# An antibody Fv meets a DUF3221 protein

The target is a DUF3221 domain-containing protein from Lysinibacillus, possibly just one domain of it. The site is made mostly of loops, with a few strand and helix residues, and it mixes charged side chains with nonpolar isoleucines and valines.

Target sequence: MKQYFILSFFITVILFAGCTDPNQRNITEPVLNWNGYNYIVTNEPITQDQIEEKIGEITKETTVLPTKHEEGYRLKTGVNIYIIKGEEISSDIDSIMAIEIEGEFKVVRRIVGIN

Starting antibody Fv: VH: EVQLVESGGGLVQPGGSLRLSCAASGFTFSLYPLNWVRQAPGKGLEWVGEIGPKFLGGTTHYAESVKGRFTISRDDSKNSLYLQMNSLKTEDTAVYYCARGISLLGGTFSWNFGLDPWGQGTTVTVSS VL: DIVMTQTPLSLSVTPGQPASISCKSSQSLLNSYGLDELNWVLQKPGQSPQRLIYEASNRFSGVPDRFSGSGSGTDFTLKISRVEAEDVGVYYCMQTLDLITFGQGTKLEIK

Structure prediction before any mutation:
């Protein structure tokens, strides 16, 4: 009966079984958040002469995909974030940036629908 | 500003050849797959073919209607895409567009998010 | 090849009224991540095609919110909530799951 279920729901309302997405892929690559959007670290080649300026750094390492600006999944605090020459950072799916990990620059690309 | 500009269109006889160029600016050209799409007069859009980034092997794919006759190449040092068209037929008459593929590349992910931007197009007329 | 079928092929709409365009694919466009590789593009008169929607329902930056995409698998819809004069053109659905194929196009005109 709905009355019984509602009363039981008040007592146990905080429990949501199945909040885990069964179709979620195991993401092993590092991920950063920039202005609310997640970017995955790729193996795409980029060199120091293609890097323009530092725009930020990872301020918090997360244990799950990040949800806030400058957070990083599998990225240590202090990792620098850079703009790429000739690229414009935007909310568009084609927006890219670079990070520096252990002295090497790496391209990061938008991910959607996994977040 | 992200731009693609096609050139090299013109009038050619059936059986002839023509080479189209697409000049790119405003993005890191070497990181993106590139496409040719054509539109015959009064008709819809038809995909012609694609070329992937060289760091992923530079692999090409073609529509069946052009396979064996058309060749796509790229020169990343010149930010340029090319379409070599051989053995041209009257049904190849069209406006030819180049378009940048938006893809997630690297890692465990590979998606296509469509084509953006598109160039203004260059006209190829195959007529005797 | 994946065949894309659009209906209707032509629409005549009074300004301010809604429009709806259907696109059906010959096979599911869901990729291995559960995302639909279905895009919408607009070709305005005398112009090259321009982006509208990626992944069935996501607007590109700069696309007005009166445009909305919906559907999944094989059945997709593009809706314009209130048609404006600048919306005139040919609308194409486009799949990117296996190479690229376009629908036939839907010509939108103002009545």
């Amino acid at each position: 009966m709905k009355q019984y279920f509602i009363l039981s729901f008040f007592i146990t309302v905080i429990l949501f079984a199945g909040c885990t997405d069964p179709n979620q892929r195991n993401i092993t690559e590092p991920v950063l958040n920039w202005n609310g959007y997640n970017y995955i670290v790729t193996n795409e080649p980029i060199t120091q002469d293609q890097i323009e300026e530092k725009i930020g750094e990872i301020t918090k390492e997360t244990t799950v995909l990040p949800t806030k600006h400058e957070e990083g999944y599998r990225l240590k605090t202090g990792v620098n974030i850079y703009i790429i020459k000739g690229e414009e950072i935007s909310s568009d799916i084609d927006s890219i940036m670079a990070i520096e990990i252990e002295g090497e620059f790496k391209v990061v690309r938008r991910i959607v629908g996994i977040n | 500003e992200v731009q693609l500009v096609e050139s090299g269109g013109g009038l050619v006889q059936p059986g002839g050849s023509l080479r189209l160029s697409c000049a790119a600016s405003g993005f890191t050209f070497s990181l993106y797959p590139l496409n040719w799409v054509r539109q015959a007069p009064g008709k819809g859009l038809e995909w012609v073919g694609e070329i992937g980034p060289k760091f992923l092997g530079g692999t090409t794919h073609y529509a069946e209607s052009v396979k064996g006759r058309f060749t796509i190449s790229r020169d990343d040092s010149k930010n340029s895409l090319y379409l070599q068209m051989n053995s041209l037929k009257t049904e190849d008459t069209a406006v030819y567009y180049c378009a940048r593929g938006i893809s997630l590349l690297g890692g465990t992910f590979s998606w296509n998010f469509g084509l953006d931007p598109w160039g203004q197009g260059t006209t190829v007329t195959v007529s005797s | 090849d994946i065949v894309m079928t659009q209906t209707p092929l032509s629409l005549s709409v009074t300004p301010g009224q809604p429009a709806s365009i259907s696109c059906k694919s010959s096979q599911s466009l869901l990729n291995s991540y559960g995302l639909d590789e279905l895009n919408w593009v607009l070709q305005k008169p005398g112009q090259s095609p321009q982006r509208l929607i990626y992944e069935a329902s996501n607007r590109f930056s700069g696309v007005p919110d009166r445009f909305s995409g919906s559907g999944s698998g094989t059945d997709f819809t593009l809706k314009i909530s209130r048609v404006e004069a600048e919306d005139v053109g040919v609308y194409y659905c486009m799949q990117t799951l296996d190479l690229i194929t376009f629908g036939q196009g839907t010509k939108l005109e103002i009545k």

Every structure and binding outcome here is a computed estimate, and none has been measured. Antibody residues carry H: for the heavy chain or L: for the light chain, and residues without a prefix belong to the target. Numbering is sequential along each chain and follows no antibody scheme. Each variant is made from the working design, the best so far, and compared with it.

## The heavy-chain loops and their neighbors

H:Leu31, in CDR-H1, makes a backbone hydrogen bond to the target's Arg109. What should we expect from H:Leu31→Pro?

Result: The substitution is predicted to impair binding, and the leucine stays. The variant cannot be placed reliably on the target. Proline lacks a backbone NH and restricts the shape of a loop, so it may disturb the geometry behind that hydrogen bond.

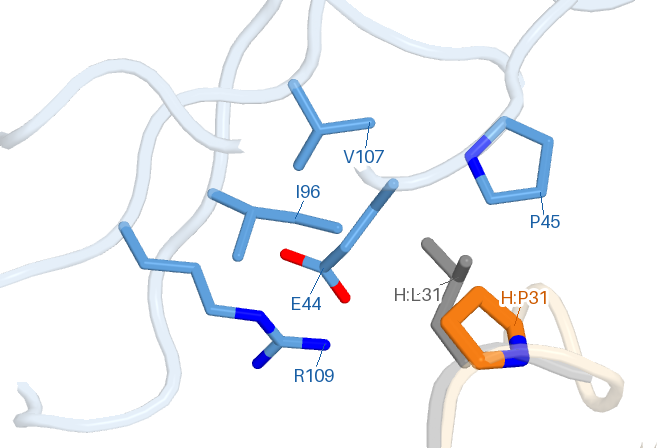
H:Leu31→Pro is overlaid on the earlier pose, with the old side chain gray, the new one orange, and target residues including Val107 and Arg109 blue. The close-ups each come from a single predicted structure, whose polar contacts are dashed; a bond that most other predictions lack is treated as absent in the text.

H:Phe55 in CDR-H2 rests against Glu44 and Pro45. In CDR-H3, H:Ser103 grazes Arg109, and H:Phe109 lies against Ile27, Ile40 and Ile114. What happens with H:Phe55→Ala, H:Ser103→Asp and H:Phe109→Leu together?

Result: The variant is far inferior by the score and is dropped. Its placement is too uncertain to show new contacts. Removing two aromatic rings plausibly costs contact surface, although no single substitution can be blamed.

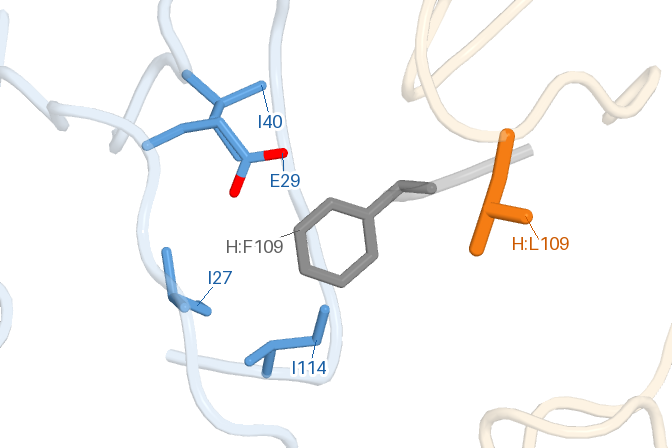
H:Phe109→Leu is overlaid on the earlier pose beside target Ile27, Glu29, Ile40 and Ile114.

H:Leu104 in CDR-H3 leans on Arg109 and Ile111, while L:Leu35 in CDR-L1 just reaches Val112. How do H:Leu104→Met and L:Leu35→Ser fare?

Result: The pair is predicted to impair binding greatly, so both leucines remain. No dependable arrangement of the complex emerges. Methionine is more flexible than leucine, and serine is smaller and polar, so either could loosen a nonpolar fit.

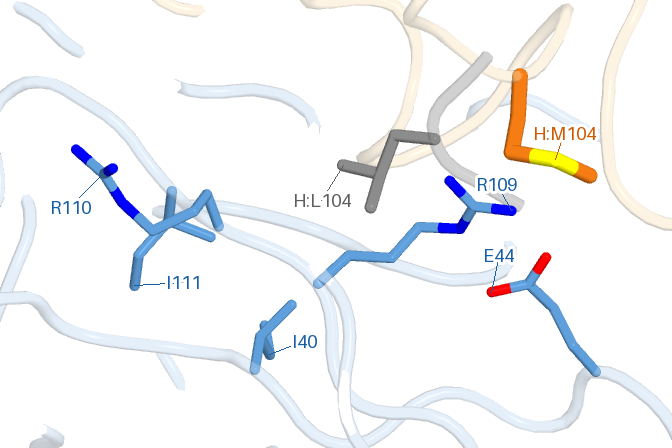
H:Leu104→Met is shown with target Ile40, Glu44, Arg109, Arg110 and Ile111.

Return to H:Phe109 and its neighbors Ile27, Ile40 and Ile114. What does H:Phe109→His do alone?

Result: This variant is inferior by the score and is set aside. Its contacts cannot be read with confidence. In the starting pose, a smaller and more polar ring probably suits these isoleucines less well.

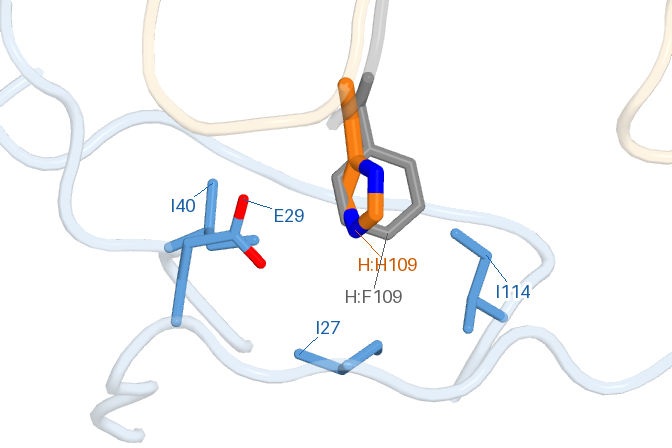
H:Phe109→His is overlaid on the earlier pose near target Ile27, Glu29, Ile40 and Ile114.

H:Thr28 in CDR-H1 hydrogen-bonds to Glu87 through both backbone and side chain, and H:Thr108 in CDR-H3 does the same with Glu29. What follows from H:Thr28→Tyr with H:Thr108→Arg?

Result: Binding is predicted to be impaired, and the starting sequence remains the working design. The model offers no trustworthy pose. Both replacements are much larger than threonine and may not fit where a short side chain makes close hydrogen bonds.

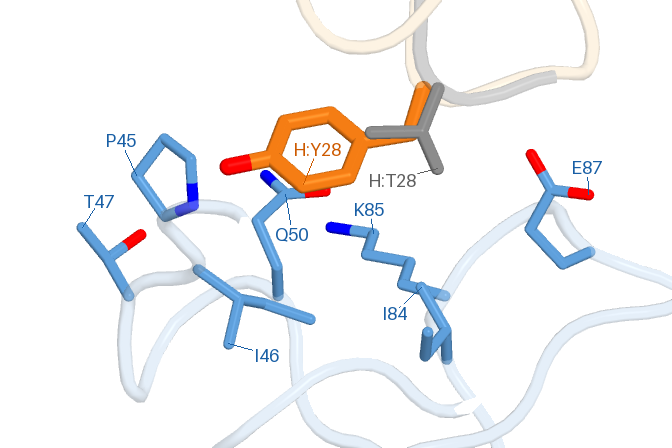
H:Thr28→Tyr is shown among target residues including Gln50, Ile84 and Glu87.

## Around the target's Glu44 and Glu87

H:Pro53 sits in CDR-H2 and has no lasting contact with the target. Does H:Pro53→Arg make a difference?

Result: The variant is superior by the score and becomes the working design. H:Arg53 forms a salt bridge with Glu44, which seems to outweigh the nearby like charge of Arg109. The pose shifts, bringing H:Leu31 against Val107, H:Leu104 against Ile40 and H:Phe109 against Glu29. Some CDR-H3 contacts go, including the backbone bond from H:Thr108 to Glu29. Since this substitution comes alone, the gain belongs to it.

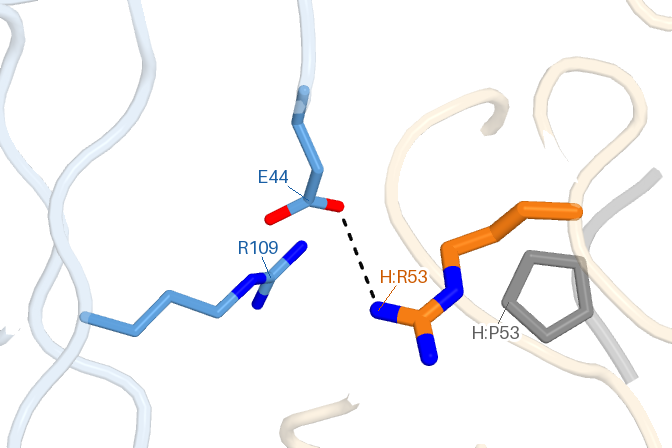
H:Pro53→Arg is shown with target Glu44 and Arg109.

In this pose, H:Tyr32 of CDR-H1 only brushes Glu87, Asp94, Ile96 and Arg109, and H:Leu105 of CDR-H3 has no regular partner. What do H:Tyr32→Arg and H:Leu105→Phe do?

Result: Together they are predicted to improve binding, and both are carried forward. H:Arg32 makes a salt bridge with Glu87, hydrogen-bonds to the backbone of Asp94 and lies along Ile96, though it too is near Arg109. H:Phe105 settles on Ile40, which H:Leu104 leaves as the pose moves. Arginine's long stem and charged tip seem well matched to a partly nonpolar, partly acidic patch, but the new ring may contribute as well.

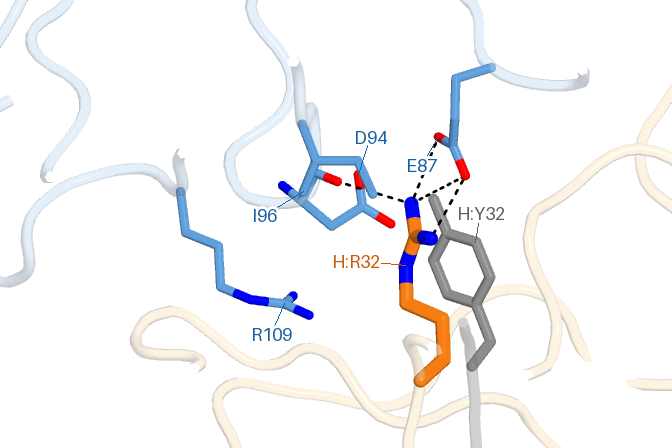
H:Tyr32→Arg is shown with target Glu87, Asp94, Ile96 and Arg109.

H:Thr108 by now makes no consistent contact with the target. What comes of removing its methyl group with H:Thr108→Ser?

Result: The variant is about level by the score, and the working design keeps threonine. Serine finds no partner either, which probably explains the indifference. The pose shifts and H:Leu31 loses a contact with Glu44, at no evident cost.

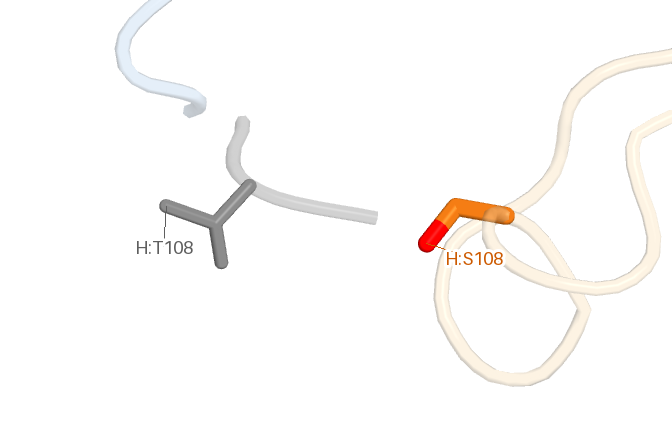
H:Thr108→Ser is shown with the old binder overlaid on the new pose and no target residue close enough to draw.

## CDR-H1, CDR-H2 and the light-chain loops

H:Thr28 still hydrogen-bonds to Glu87, H:Ser110 in CDR-H3 has no stable contact, and L:Leu35 now rests on Val112 and Gly113. How does the design respond to H:Thr28→Asp, H:Ser110→Ile and L:Leu35→Trp?

Result: The combination is inferior by the score and is not kept. H:Asp28 retains the backbone bond to Glu87, touches Ile84 and hydrogen-bonds to Gln50. H:Ile110 meets Glu44, while L:Trp35 touches Val112 but not Gly113. New contacts, then, do not guarantee a gain. A negative charge beside Glu87 may be the cost, or the bulk of tryptophan may be.

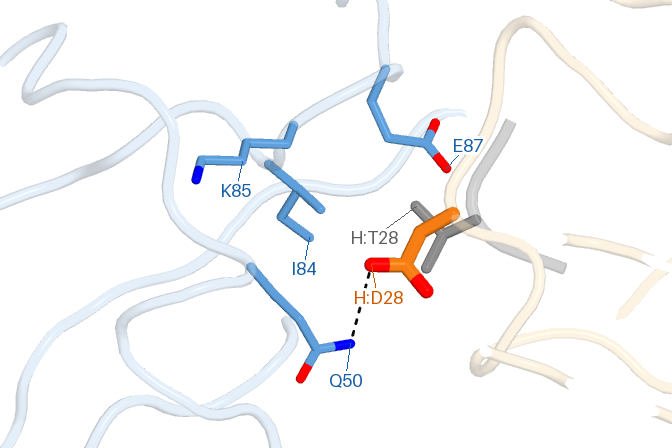
H:Thr28→Asp is shown with target Gln50, Ile84, Lys85 and Glu87.

Take H:Thr28 again, with its bonds to Glu87, along with L:Asn58 of CDR-L2, which holds nothing on the target. What about H:Thr28→Ala with L:Asn58→Arg?

Result: This pair is predicted to improve binding and joins the working design. H:Ala28 keeps the backbone bond and sits against Glu87, so the threonine hydroxyl appears dispensable. L:Arg58 reaches Asn115 with a hydrogen bond. In the adjusted pose, H:Leu31 gains Ile84, while L:Arg51 loses a salt bridge with Asp92. Either substitution could be responsible for the gain.

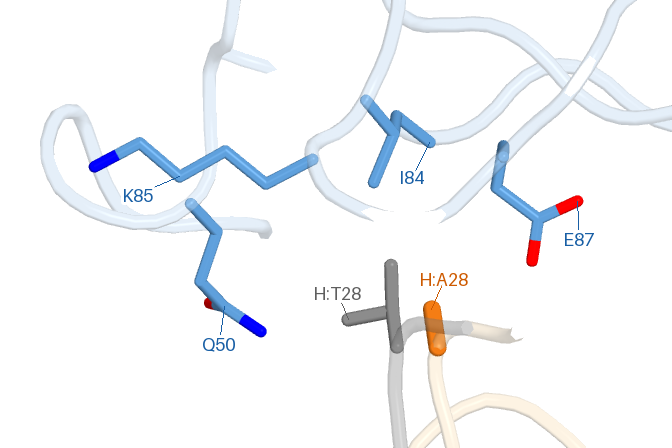
H:Thr28→Ala is shown beside target Gln50, Ile84, Lys85 and Glu87.

H:Arg53 pairs with Glu44 but lies near the positive Arg109, and H:Thr59, also in CDR-H2, has no persistent contact. Which way do H:Arg53→Asn and H:Thr59→Met move the design?

Result: By the score the variant is inferior, and neither substitution stays. H:Asn53 hydrogen-bonds to Glu44, and H:Met59 finds no partner. The likely reading is that a neutral hydrogen bond is worth less here than the salt bridge, even with the repulsion removed.

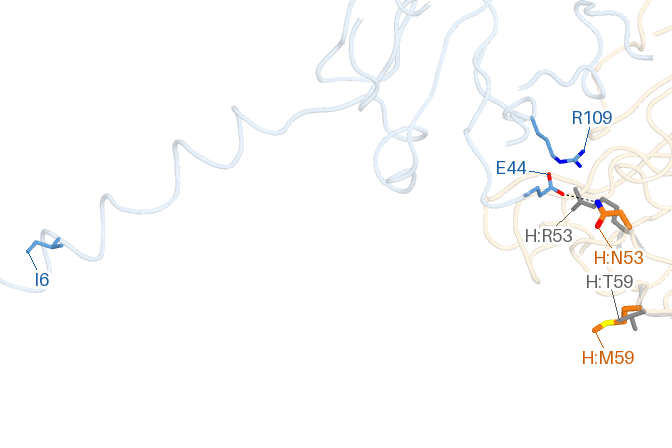
H:Arg53→Asn and H:Thr59→Met are shown with target Ile6, Glu44 and Arg109.

## CDR-H3 and the target's Ile93 loop

H:Arg100 in CDR-H3 forms a salt bridge with Asp94. The framework residue L:Tyr54 lies against Ile93, and L:Leu99 in CDR-L3 touches Lys2. What is the effect of H:Arg100→Asn, L:Tyr54→Asn and L:Leu99→Tyr?

Result: They are predicted to impair binding severely and are discarded. L:Asn54 and L:Tyr99 keep the same partners, but H:Asn100 loses hold of the target, and H:Arg32 slips off Ile96. The missing salt bridge is a strong suspect, although a small polar side chain may also cover Ile93 poorly.

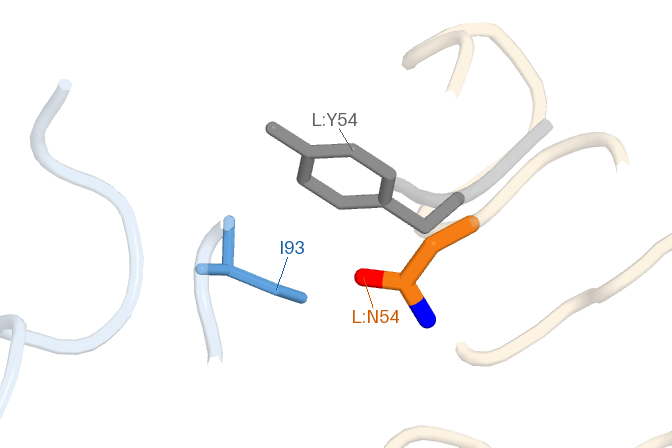
L:Tyr54→Asn is shown with target Ile93.

In the working design, H:Arg32 makes salt bridges with both Glu87 and Asp94, bonds to the Asp94 backbone and touches Ile96. H:Phe105 contacts Ile40 and Thr42 and shares a backbone hydrogen bond with Arg110. Where do H:Arg32→Met and H:Phe105→Tyr lead?

Result: The variant is far inferior by the score, so the working design stands. H:Met32 keeps only Ile96. H:Tyr105 retains Ile40 and Arg110 and adds hydrogen bonds to Glu29 and the Val112 backbone. Those additions apparently cannot repay the lost charge pairing, though the tyrosine may carry a cost of its own.

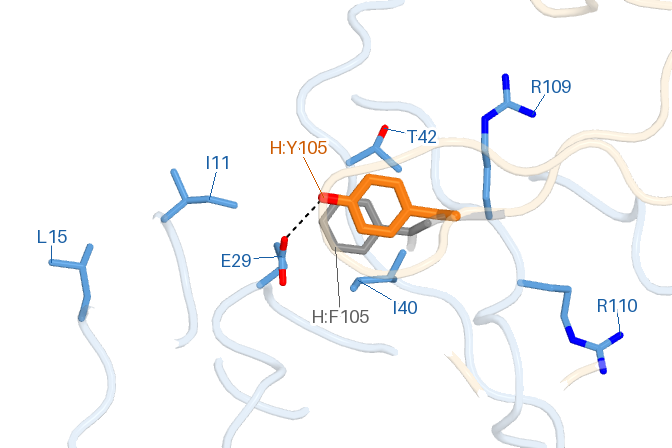
H:Phe105→Tyr is shown among target residues including Glu29, Ile40, Thr42 and Arg110.

Within CDR-H3, H:Thr108 now skims Leu7, H:Phe109 has moved from its original isoleucines to Phe16, and H:Asp116 has no settled contact. What would you predict for H:Thr108→Ser, H:Phe109→Tyr and H:Asp116→Ser?

Result: The variant is superior by the score, and all three substitutions are adopted. None of the new residues holds the target consistently, so their contacts do not explain the gain. The pose shifts, and L:Arg51 regains its salt bridge with Asp92. H:Asp116 lies near Asp94 in the starting model, so removing its charge might favor this acidic loop, but that is conjecture.

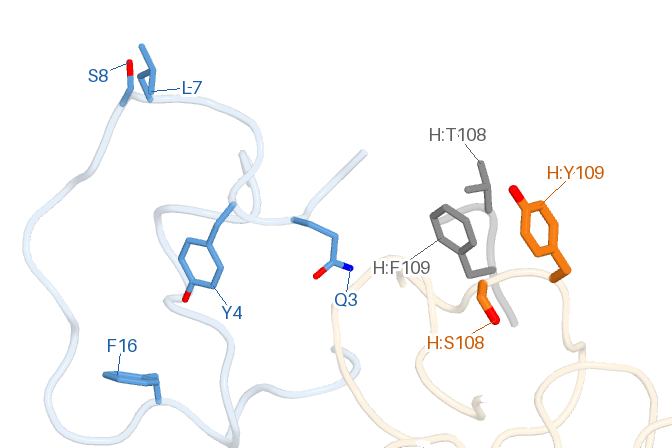
H:Phe109→Tyr and H:Thr108→Ser are shown with target Gln3, Tyr4, Leu7, Ser8 and Phe16.

H:Gly57 in CDR-H2 has no regular target partner, while H:Ile102 in CDR-H3 presses against Ile93 and Asp94. How do H:Gly57→Ser and H:Ile102→Val turn out?

Result: Binding is predicted to be greatly impaired, and neither is retained. Neither new residue makes a lasting contact. As the pose changes, H:Leu104 loses Ile93 and Val112, and H:Phe105 loses Ile40, although H:Tyr109 gains Glu29 and Ile40. Shortening the isoleucine by one carbon may unseat this stretch of the loop, but replacing a flexible glycine could also matter.

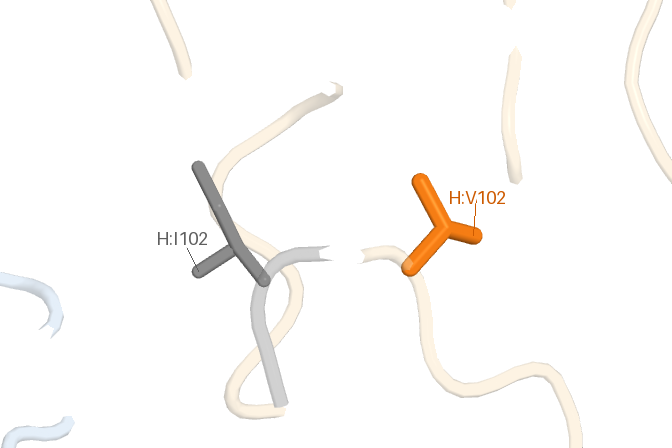
H:Ile102→Val is shown with the old binder overlaid on the new pose and no target residue within drawing range.

## The whole interface

The best design carries H:Thr28→Ala, H:Tyr32→Arg, H:Pro53→Arg, H:Leu105→Phe, H:Thr108→Ser, H:Phe109→Tyr, H:Asp116→Ser and L:Asn58→Arg. It is far superior to the start by the score, and its interface is predicted with confidence.

Final sequence: VH: EVQLVESGGGLVQPGGSLRLSCAASGFAFSLRPLNWVRQAPGKGLEWVGEIGRKFLGGTTHYAESVKGRFTISRDDSKNSLYLQMNSLKTEDTAVYYCARGISLFGGSYSWNFGLSPWGQGTTVTVSS VL: DIVMTQTPLSLSVTPGQPASISCKSSQSLLNSYGLDELNWVLQKPGQSPQRLIYEASRRFSGVPDRFSGSGSGTDFTLKISRVEAEDVGVYYCMQTLDLITFGQGTKLEIK

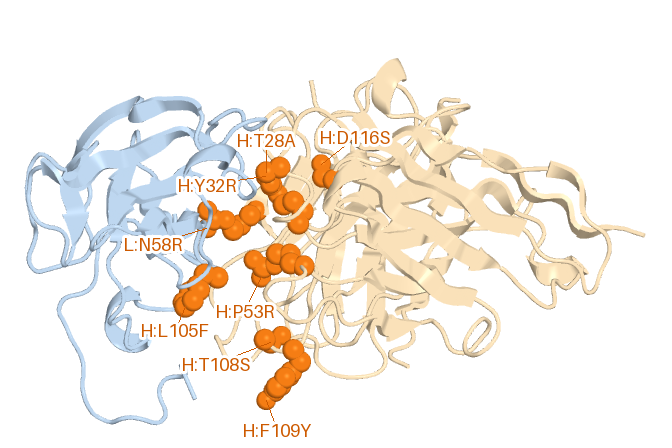
The whole final complex is shown with the target pale blue, the binder pale orange, and side chains that differ from the start as orange spheres.

So what does this target want from a binder? The predictions favor long, positive side chains facing its acidic loops: H:Arg53 at Glu44, H:Arg32 at Glu87, H:Arg100 at Asp94 and L:Arg51 at Asp92. The evidence is cleanest for H:Arg53, the only gain from a lone substitution.

They also favor substantial nonpolar side chains between those charges. H:Leu31 lies among Ile46, Ile84, Ile96 and Val107, H:Phe55 covers Pro45, and H:Phe105 covers Ile40. H:Ile102, H:Leu104, L:Tyr54 and L:Phe60 gather around Ile93, while H:Phe113 and L:Leu35 meet Val112. A small, neutral residue such as H:Ala28 suffices for the backbone bond to Glu87.

The predictions disfavor proline in place of H:Leu31 and, in the starting pose, histidine in place of H:Phe109. With less certainty, because the substitutions come in groups, they argue against neutralizing the heavy chain's interface arginines, placing a bulky or acidic residue beside Glu87, and shrinking the side chains around Ile93.